Designing a minibinder against the CapF C-terminal domain

The starting design is a helical minibinder of 89 residues that has no reliably predicted position on its target, the capsular polysaccharide assembling protein CapF C-terminal domain-containing protein. All structures and binding effects here come from computation, not measurement.

Target sequence, possibly a single domain of the protein: METKNIWNDVQNPLELHTDNRGSIVDIFYKSNIEHVAVINSKPNTLRGNHYHKQSTQHMLMTKGSLEYWYKPANSNEAPQMILAKEGDMVSTFPNEIHALVIRGDGNQFVVFSEGVRGGSDYESDTFRVENIVPEDKMPA

Starting design: MTEPEIRHELLERGLPVLRAASRELAARAGPEAAHHAMDEAFDELYIRVLREFRALREAGLTSEADLRAVAEELLRRFEREIRRILARR

Folding the sequences together gives this model.
């Protein structure tokens, strides 16, 4: 798992430009993004509890927040959590179990995918596991 | 058995059912339809398992027999929902 804020953590070759009309920030430069989707979530939603072996996914929060729960696949480690807010992008890598908890008024995020996402190969690259979210942290 | 052990057993029995249904639905209706239907069924199972076991604890019904009865009913309900999903194609 990696996280960055697209407005605050801009590193070469990405650029941020600000003028009297507002700001433009680059998100990717010469990256192998093969699939892009927008997800709207209702409040009290659980997503995930799976990992991928080939896909890398970058989830950019455009509205609301996301509890991103994660741990290595095939590990006895306790799961960890980060809270992603608007402008935060969470990257999920192969062999990392993740689950997403959405609270409050729901959310919206954009998923940029490298490798398989959509089409015939995504389901075959999805490995579902037991829930990693602690019971007292599950959406009501 | 403890409640976590019974929940674990329920999910271990449910995952092969889900995997078999995923393969069948992918062959009949395409892998994307299979993925979304299986995600919904899987997430619903997790939420229902935790919700029902919480309700038992709050009602003071925590004997192994009570927990097993709920677990068996949840598994039967899951299997019926899987059959409904497959029948729609």
């Amino acid at each position: 798992m990696e996280t960055k804020n697209i407005w605050n953590d801009v590193q070469n070759p990405l650029e941020l430009h600000t003028d009297n009309r507002g700001s433009i920030v680059d998100i990717f430069y010469k990256s192998n993004i093969e699939h892009v989707a927008v997800i709207n979530s209702k409040p009290n939603t659980l997503r995930g509890n799976h990992y991928h072996k080939q896909s890398t996914q970058h989830m950019l929060m455009t509205k609301g927040s996301l509890e991103y729960w994660y741990k290595p696949a095939n590990s006895n480690e306790a799961p960890q959590m980060i809270l992603a807010k608007e402008g935060d992008m969470v990257s999920t890598f192969p062999n990392e179990i993740h689950a997403l908890v959405i609270r409050g008024d729901g959310n919206q995020f954009v998923v940029f995918s490298e490798g398989v996402r959509g089409g015939s190969d995504y389901e075959s690259d999805t490995f579902r596991v037991e829930n990693i979210v602690p019971e007292d942290k599950m959406p009501a | 058995m403890t409640e976590p052990e019974i929940r674990h057993e329920l999910l271990e029995r449910g995952l092969p059912v889900l995997r078999a249904a995923s393969r069948e639905l992918a062959a009949r209706a395409g892998p994307e339809a299979a993925h979304h239907a299986m995600d919904e069924a899987f997430d619903e199972l997790y939420i229902r398992v935790l919700r029902e076991f919480r309700a038992l604890r709050e009602a003071g019904l925590t004997s192994e027999a009570d927990l097993r009865a709920v677990a068996e009913e949840l598994l039967r309900r899951f299997e019926r929902e899987i059959r409904r999903i497959l029948a729609r194609r």

Each mutant is made from, and compared with, the best design so far, called the template.

1. Relative to the template, H8→S is predicted to bind worse. The replacement exchanges an imidazole ring in helix 1 for a short hydroxyl side chain. Neither design can be placed reliably on the target, so contacts cannot explain the loss.

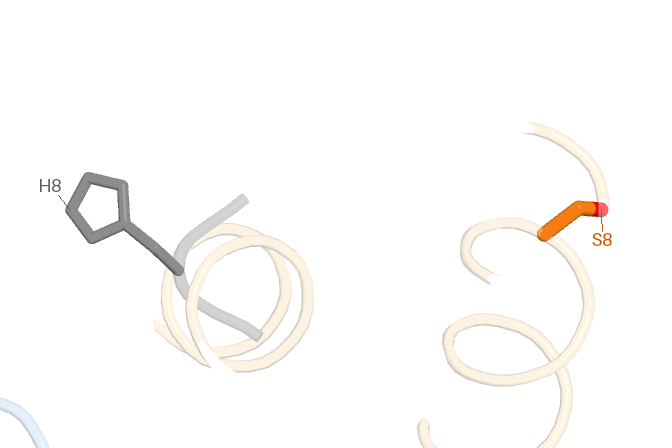
H8→S, with the old side chain gray and the new one orange; target residues, blue in close-ups, are too distant to be drawn here. These views use one predicted model apiece and draw its polar contacts as dashes; the description keeps to bonds found in a majority of the models.

2. F42→H is predicted to be unfavorable for binding. A hydrophobic ring in helix 2 becomes smaller and more polar. The binder still has no definite position, so a preference for nonpolar chemistry here is only a guess.

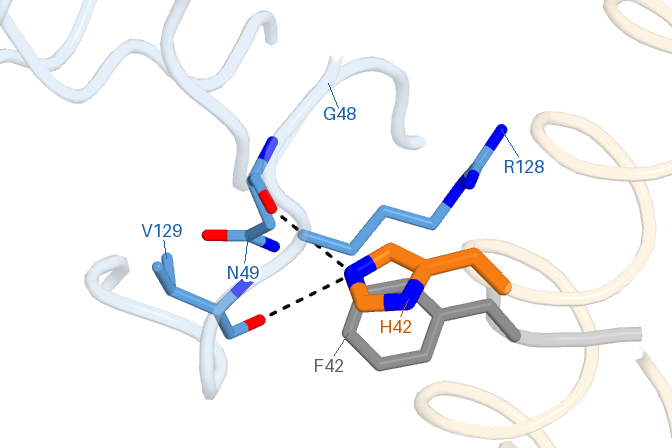
F42→H beside target G48, N49, R128 and V129.

3. For M38→Y, predicted affinity is compromised. A flexible side chain in helix 2 gives way to a bulky aromatic one. With no trustworthy interface before or after, the cause remains open.

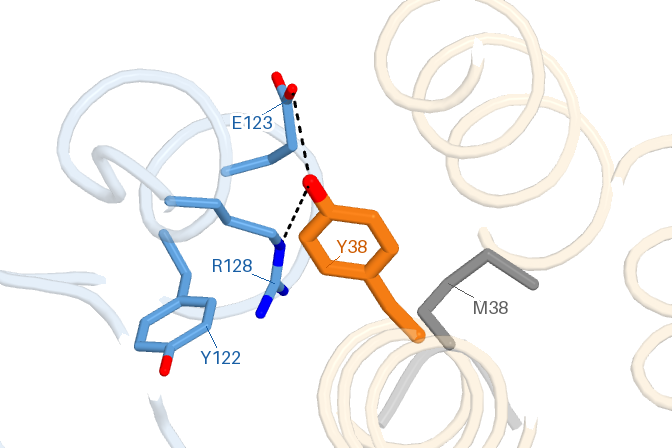
M38→Y beside target Y122, E123 and R128.

4. As for L50→H, the binder is predicted to end up binding better. It now takes a definite position, in which H50 of helix 2 hydrogen-bonds to target E135 and rests against target E135 and M138. Leucine's side chain cannot make that bond, so histidine plausibly supplies a directional anchor. This mutant becomes the template.

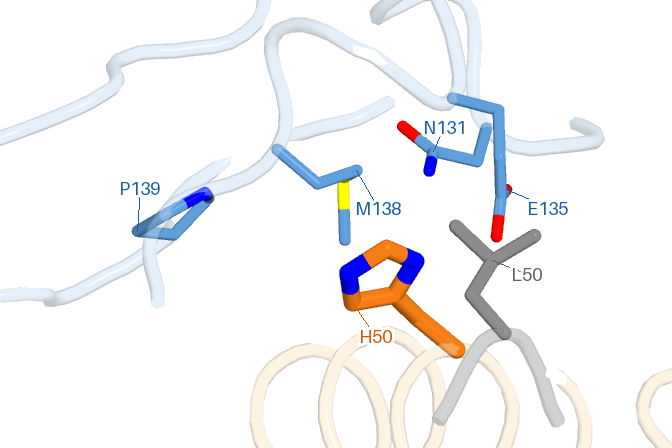
L50→H beside target N131, E135, M138 and P139.

5. Relative to the template, A34→V is predicted to bind better. Alanine at this helix 2 position has no lasting target contact, whereas valine just reaches target E123. A little extra buried surface may help, although so light a touch is a thin explanation. V34 is carried forward.

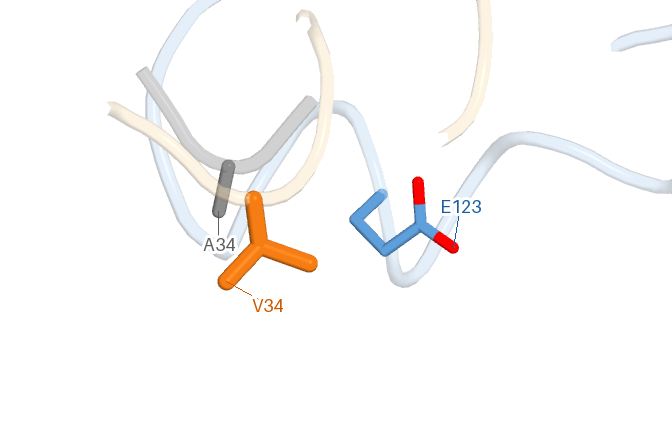
A34→V beside target E123.

6. F42→L/Y46→L/E64→Y is predicted to be favorable for binding. In helix 2, L42 lies against target R128 as phenylalanine did. Binder L46 keeps tyrosine's contacts with target L46, N49 and N131 but gives up its hydrogen bond to the backbone of target V129. In helix 3, E64 grazed target E135, while Y64 makes no lasting contact.

The binder shifts, bringing its R7 into a salt bridge with target E135 and its E3 near that same negative charge. Binder M38 and R57 lose contact with target R128 and E135, respectively, and binder E72 leaves the like charge of target E130. The new seating may explain the gain, but no single replacement can be credited. All three enter the template.

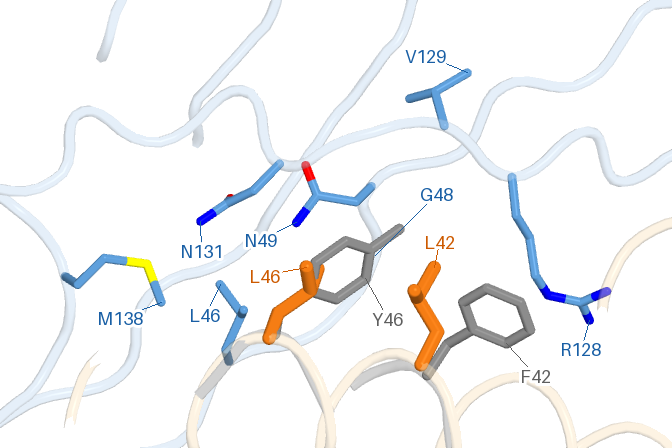
F42→L/Y46→L beside target L46, N49, R128, V129 and N131.

7. For L42→H, predicted affinity is severely compromised. Histidine keeps the contact with target R128, adds one with target N49, and hydrogen-bonds to the backbone of target G48 and V129. However, the binder shifts and its R7 loses the salt bridge to target E135. The new bonds may not repay that loss and the cost of stripping water from a polar ring.

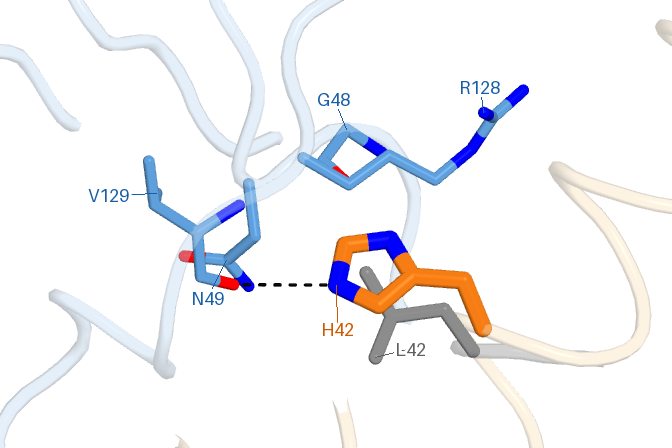
L42→H beside target G48, N49, R128 and V129.

8. As for A26→G/L42→R/L46→D, the binder is expected to bind far worse, and it loses its defined position. In the template, A26 of helix 1 lies against target E123 and S124, while the two leucines cover target R128, L46, N49 and N131. Glycine may loosen the helix, arginine may repel target R128, and aspartate may bury a charge. Their separate effects are unknown.

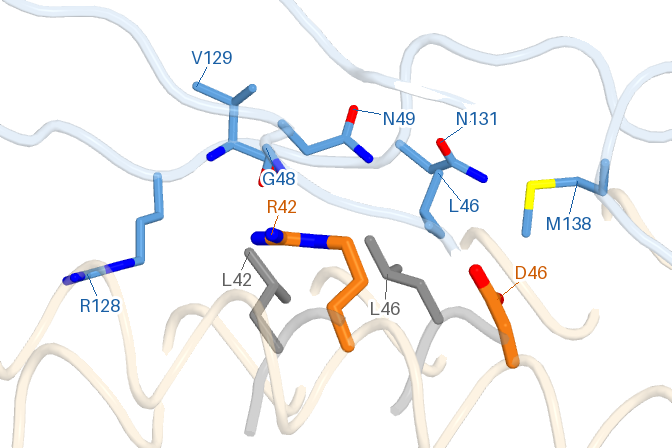
L42→R/L46→D beside target L46, N49, R128 and N131.

9. Relative to the template, R19→L is predicted to bind far worse. R19 in helix 1 hydrogen-bonds to the backbone of target R128. Leucine has no side-chain donor, and the mutant can no longer be placed with confidence, which suggests that arginine's long polar reach helps hold this helix on the target.

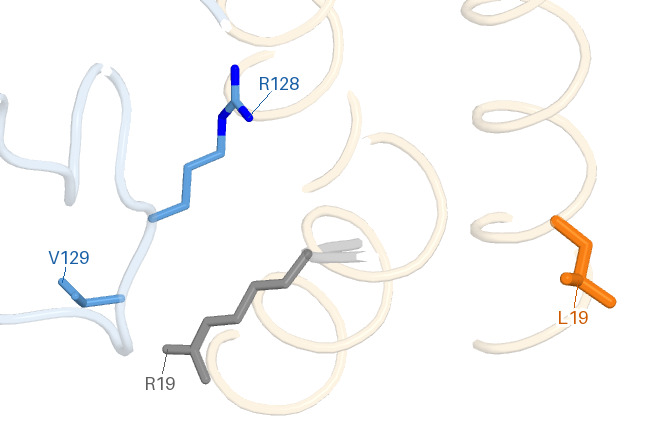
R19→L beside target R128 and V129.

10. L46→Q is predicted to be favorable for binding. Glutamine gives up leucine's contacts with target L46 and N49, but stays against target N131 and hydrogen-bonds to its backbone. Neighboring binder I47 also gains contact with target T45. A neutral amide with a backbone partner appears to be worth more here than the lost packing. Q46 joins the template.

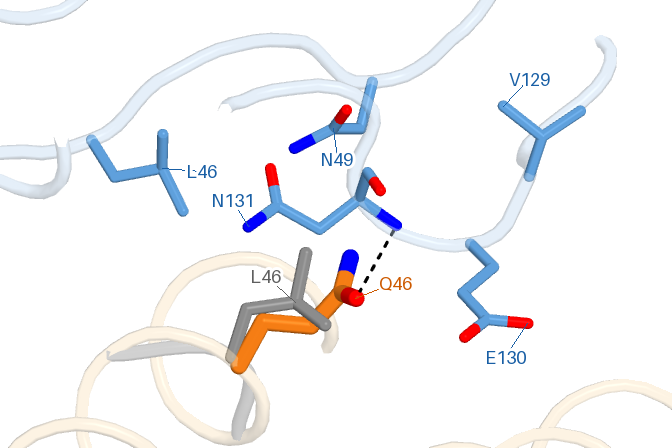
Binder L46→Q beside target L46, N49, V129, E130 and N131.

11. For L11→F, predicted affinity is severely compromised. L11 in helix 1 rests against target E130, whereas the mutant has no dependable placement. The larger, stiffer ring may be difficult to accommodate with the rest of this interface unchanged.

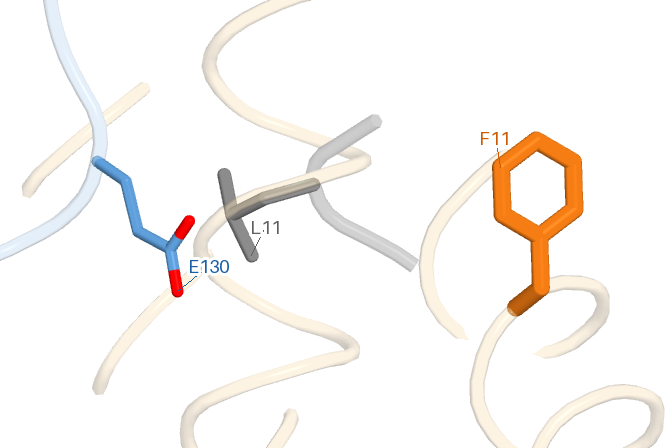
L11→F beside target E130.

12. As for L11→F/L18→N/L42→H, the binder ends up with worse predicted binding. Here F11 does lie against target E130, so the ring can fit in some settings. N18 in helix 1 only brushes target R128, against which leucine was packed. H42 retains contact with that arginine and hydrogen-bonds to the backbone of target N49 and V129.

Binder M38 gains contact with target E123, but helix 1 loosens its hold: its L15 leaves target V129 and E130, and its R19 loses the bond to target R128. The decline is milder than for L11→F alone or L42→H in mutant 7, a reminder that effects need not add up.

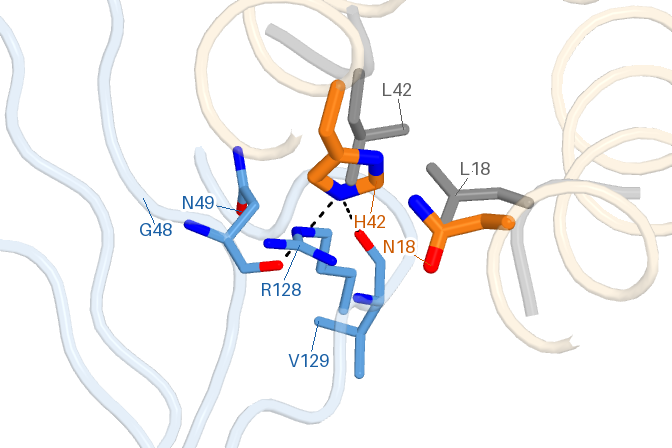
L18→N/L42→H beside target G48, N49, R128 and V129.

13. Relative to the template, Y64→P is expected to bind far worse. Neither residue makes steady contact with the target, yet binder L15 loses target E130, binder R54 loses target A140, and binder D43 loses its hydrogen bond to the backbone of target G48. Proline restricts the backbone and lacks an amide hydrogen, so it may distort helix 3 and disturb the interface indirectly.

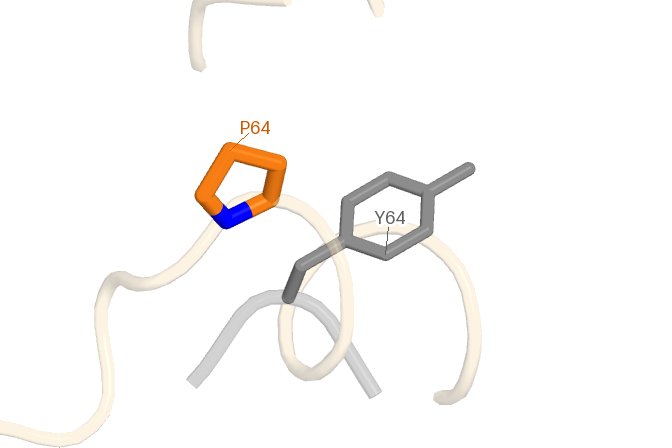
Y64→P, with no target residue near enough to be drawn.

14. L42→H, now made on the template carrying Q46, is predicted to be strongly unfavorable for binding. As in mutant 7, histidine touches target N49 and R128 and bonds to the backbone of target G48 and V129. Again the binder shifts and its R7 loses target E135. New contacts from binder M38, Q46 and R57 apparently do not compensate, which strengthens the inference that leucine supports a better seating.

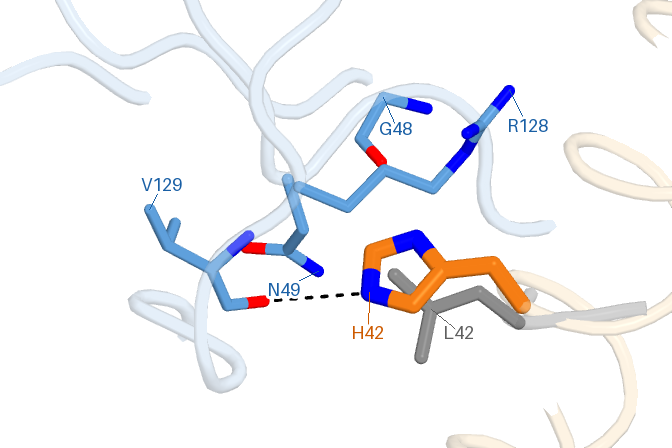
L42→H beside target G48, N49, R128 and V129.

15. For R19→K/E32→F/H35→R, predicted affinity is severely compromised, and no reliable placement remains. In the template, R19 bonds to the backbone of target R128. On helix 2, E32 skims target G119, and H35 nestles against target Y122 and E123, hydrogen-bonding to the latter. Lysine may lack arginine's reach, and arginine may not reproduce histidine's fit, but the blame cannot be divided among the three replacements.

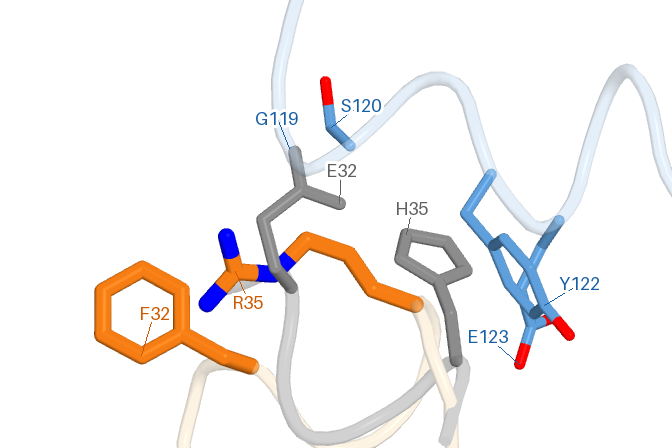
E32→F/H35→R beside target G119, S120, Y122 and E123.

16. As for H8→N/R19→Y/D43→Y, the binder is expected to bind far worse. H8 lies against target E130 and hydrogen-bonds to it, while N8 hardly reaches it. Y19 preserves the bond to the backbone of target R128. In helix 2, D43 touches target L46 and R47 and bonds to the backbone of target G48, whereas Y43 rests on target T45 and L46 without that bond.

Binder P31, V34 and Q46 gain interactions, but binder S22 and A26 lose their packing against target E123. Lost hydrogen bonds and a looser helix 1 plausibly outweigh the gains, though no replacement is tested alone.

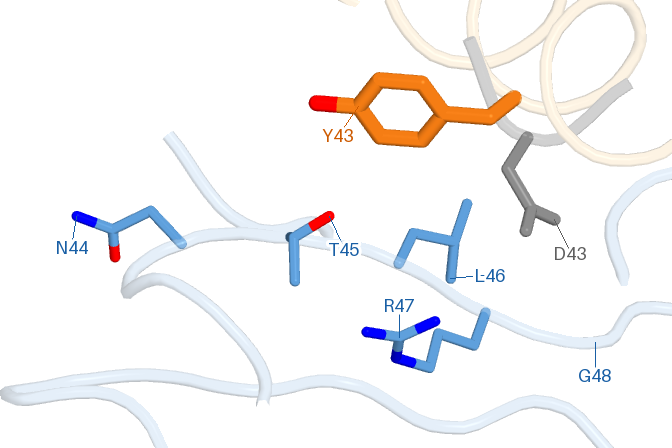
D43→Y beside target N44, T45, L46, R47 and G48.

The best design overall is mutant 10, which is predicted to bind far better than the start and has a confidently modelled interface. It carries A34→V/F42→L/Y46→Q/L50→H/E64→Y.

Final design: MTEPEIRHELLERGLPVLRAASRELAARAGPEAVHHAMDEALDELQIRVHREFRALREAGLTSYADLRAVAEELLRRFEREIRRILARR

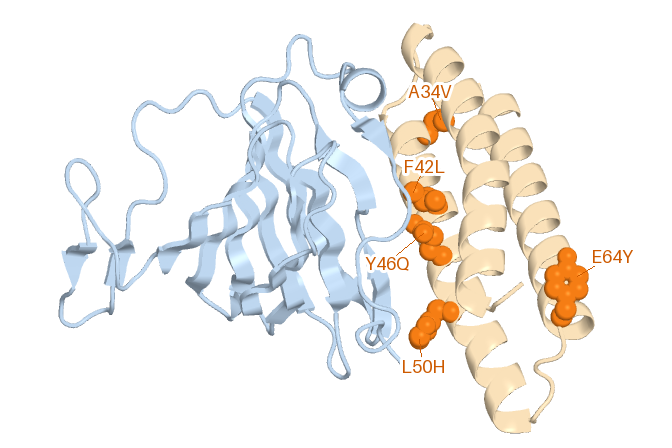
The final complex, with the target pale blue, the binder pale orange and the side chains that differ from the start as orange spheres.

For this target, the predictions favor an interface carried by helices 1 and 2. On helix 2, single replacements support histidine at 50 to bond with target E135, neutral glutamine at 46 to reach the backbone of target N131, and valine at 34 near target E123. Position 42 does best with a nonpolar side chain, here leucine, against target R128. Less directly tested are binder H35 and D39, which make polar contacts around target Y122, E123 and R128, binder D43 at the backbone of target G48, and hydrophobic binder I47 against target T45, L46, M138 and P139.

On helix 1, the predictions favor arginine at 19 for the backbone of target R128, with histidine at 8 and leucine at 11 against target E130. The favored seating also lays binder L15 and L18 along target R128 to E130 and pairs binder R7 with target E135. The predictions disfavor histidine at 42, leucine at 19, phenylalanine at 11 and proline at 64. Charges at 42 and 46 are suspect too, though tested only in combination. Added hydrogen bonds appear to pay only when the rest of the interface stays in place.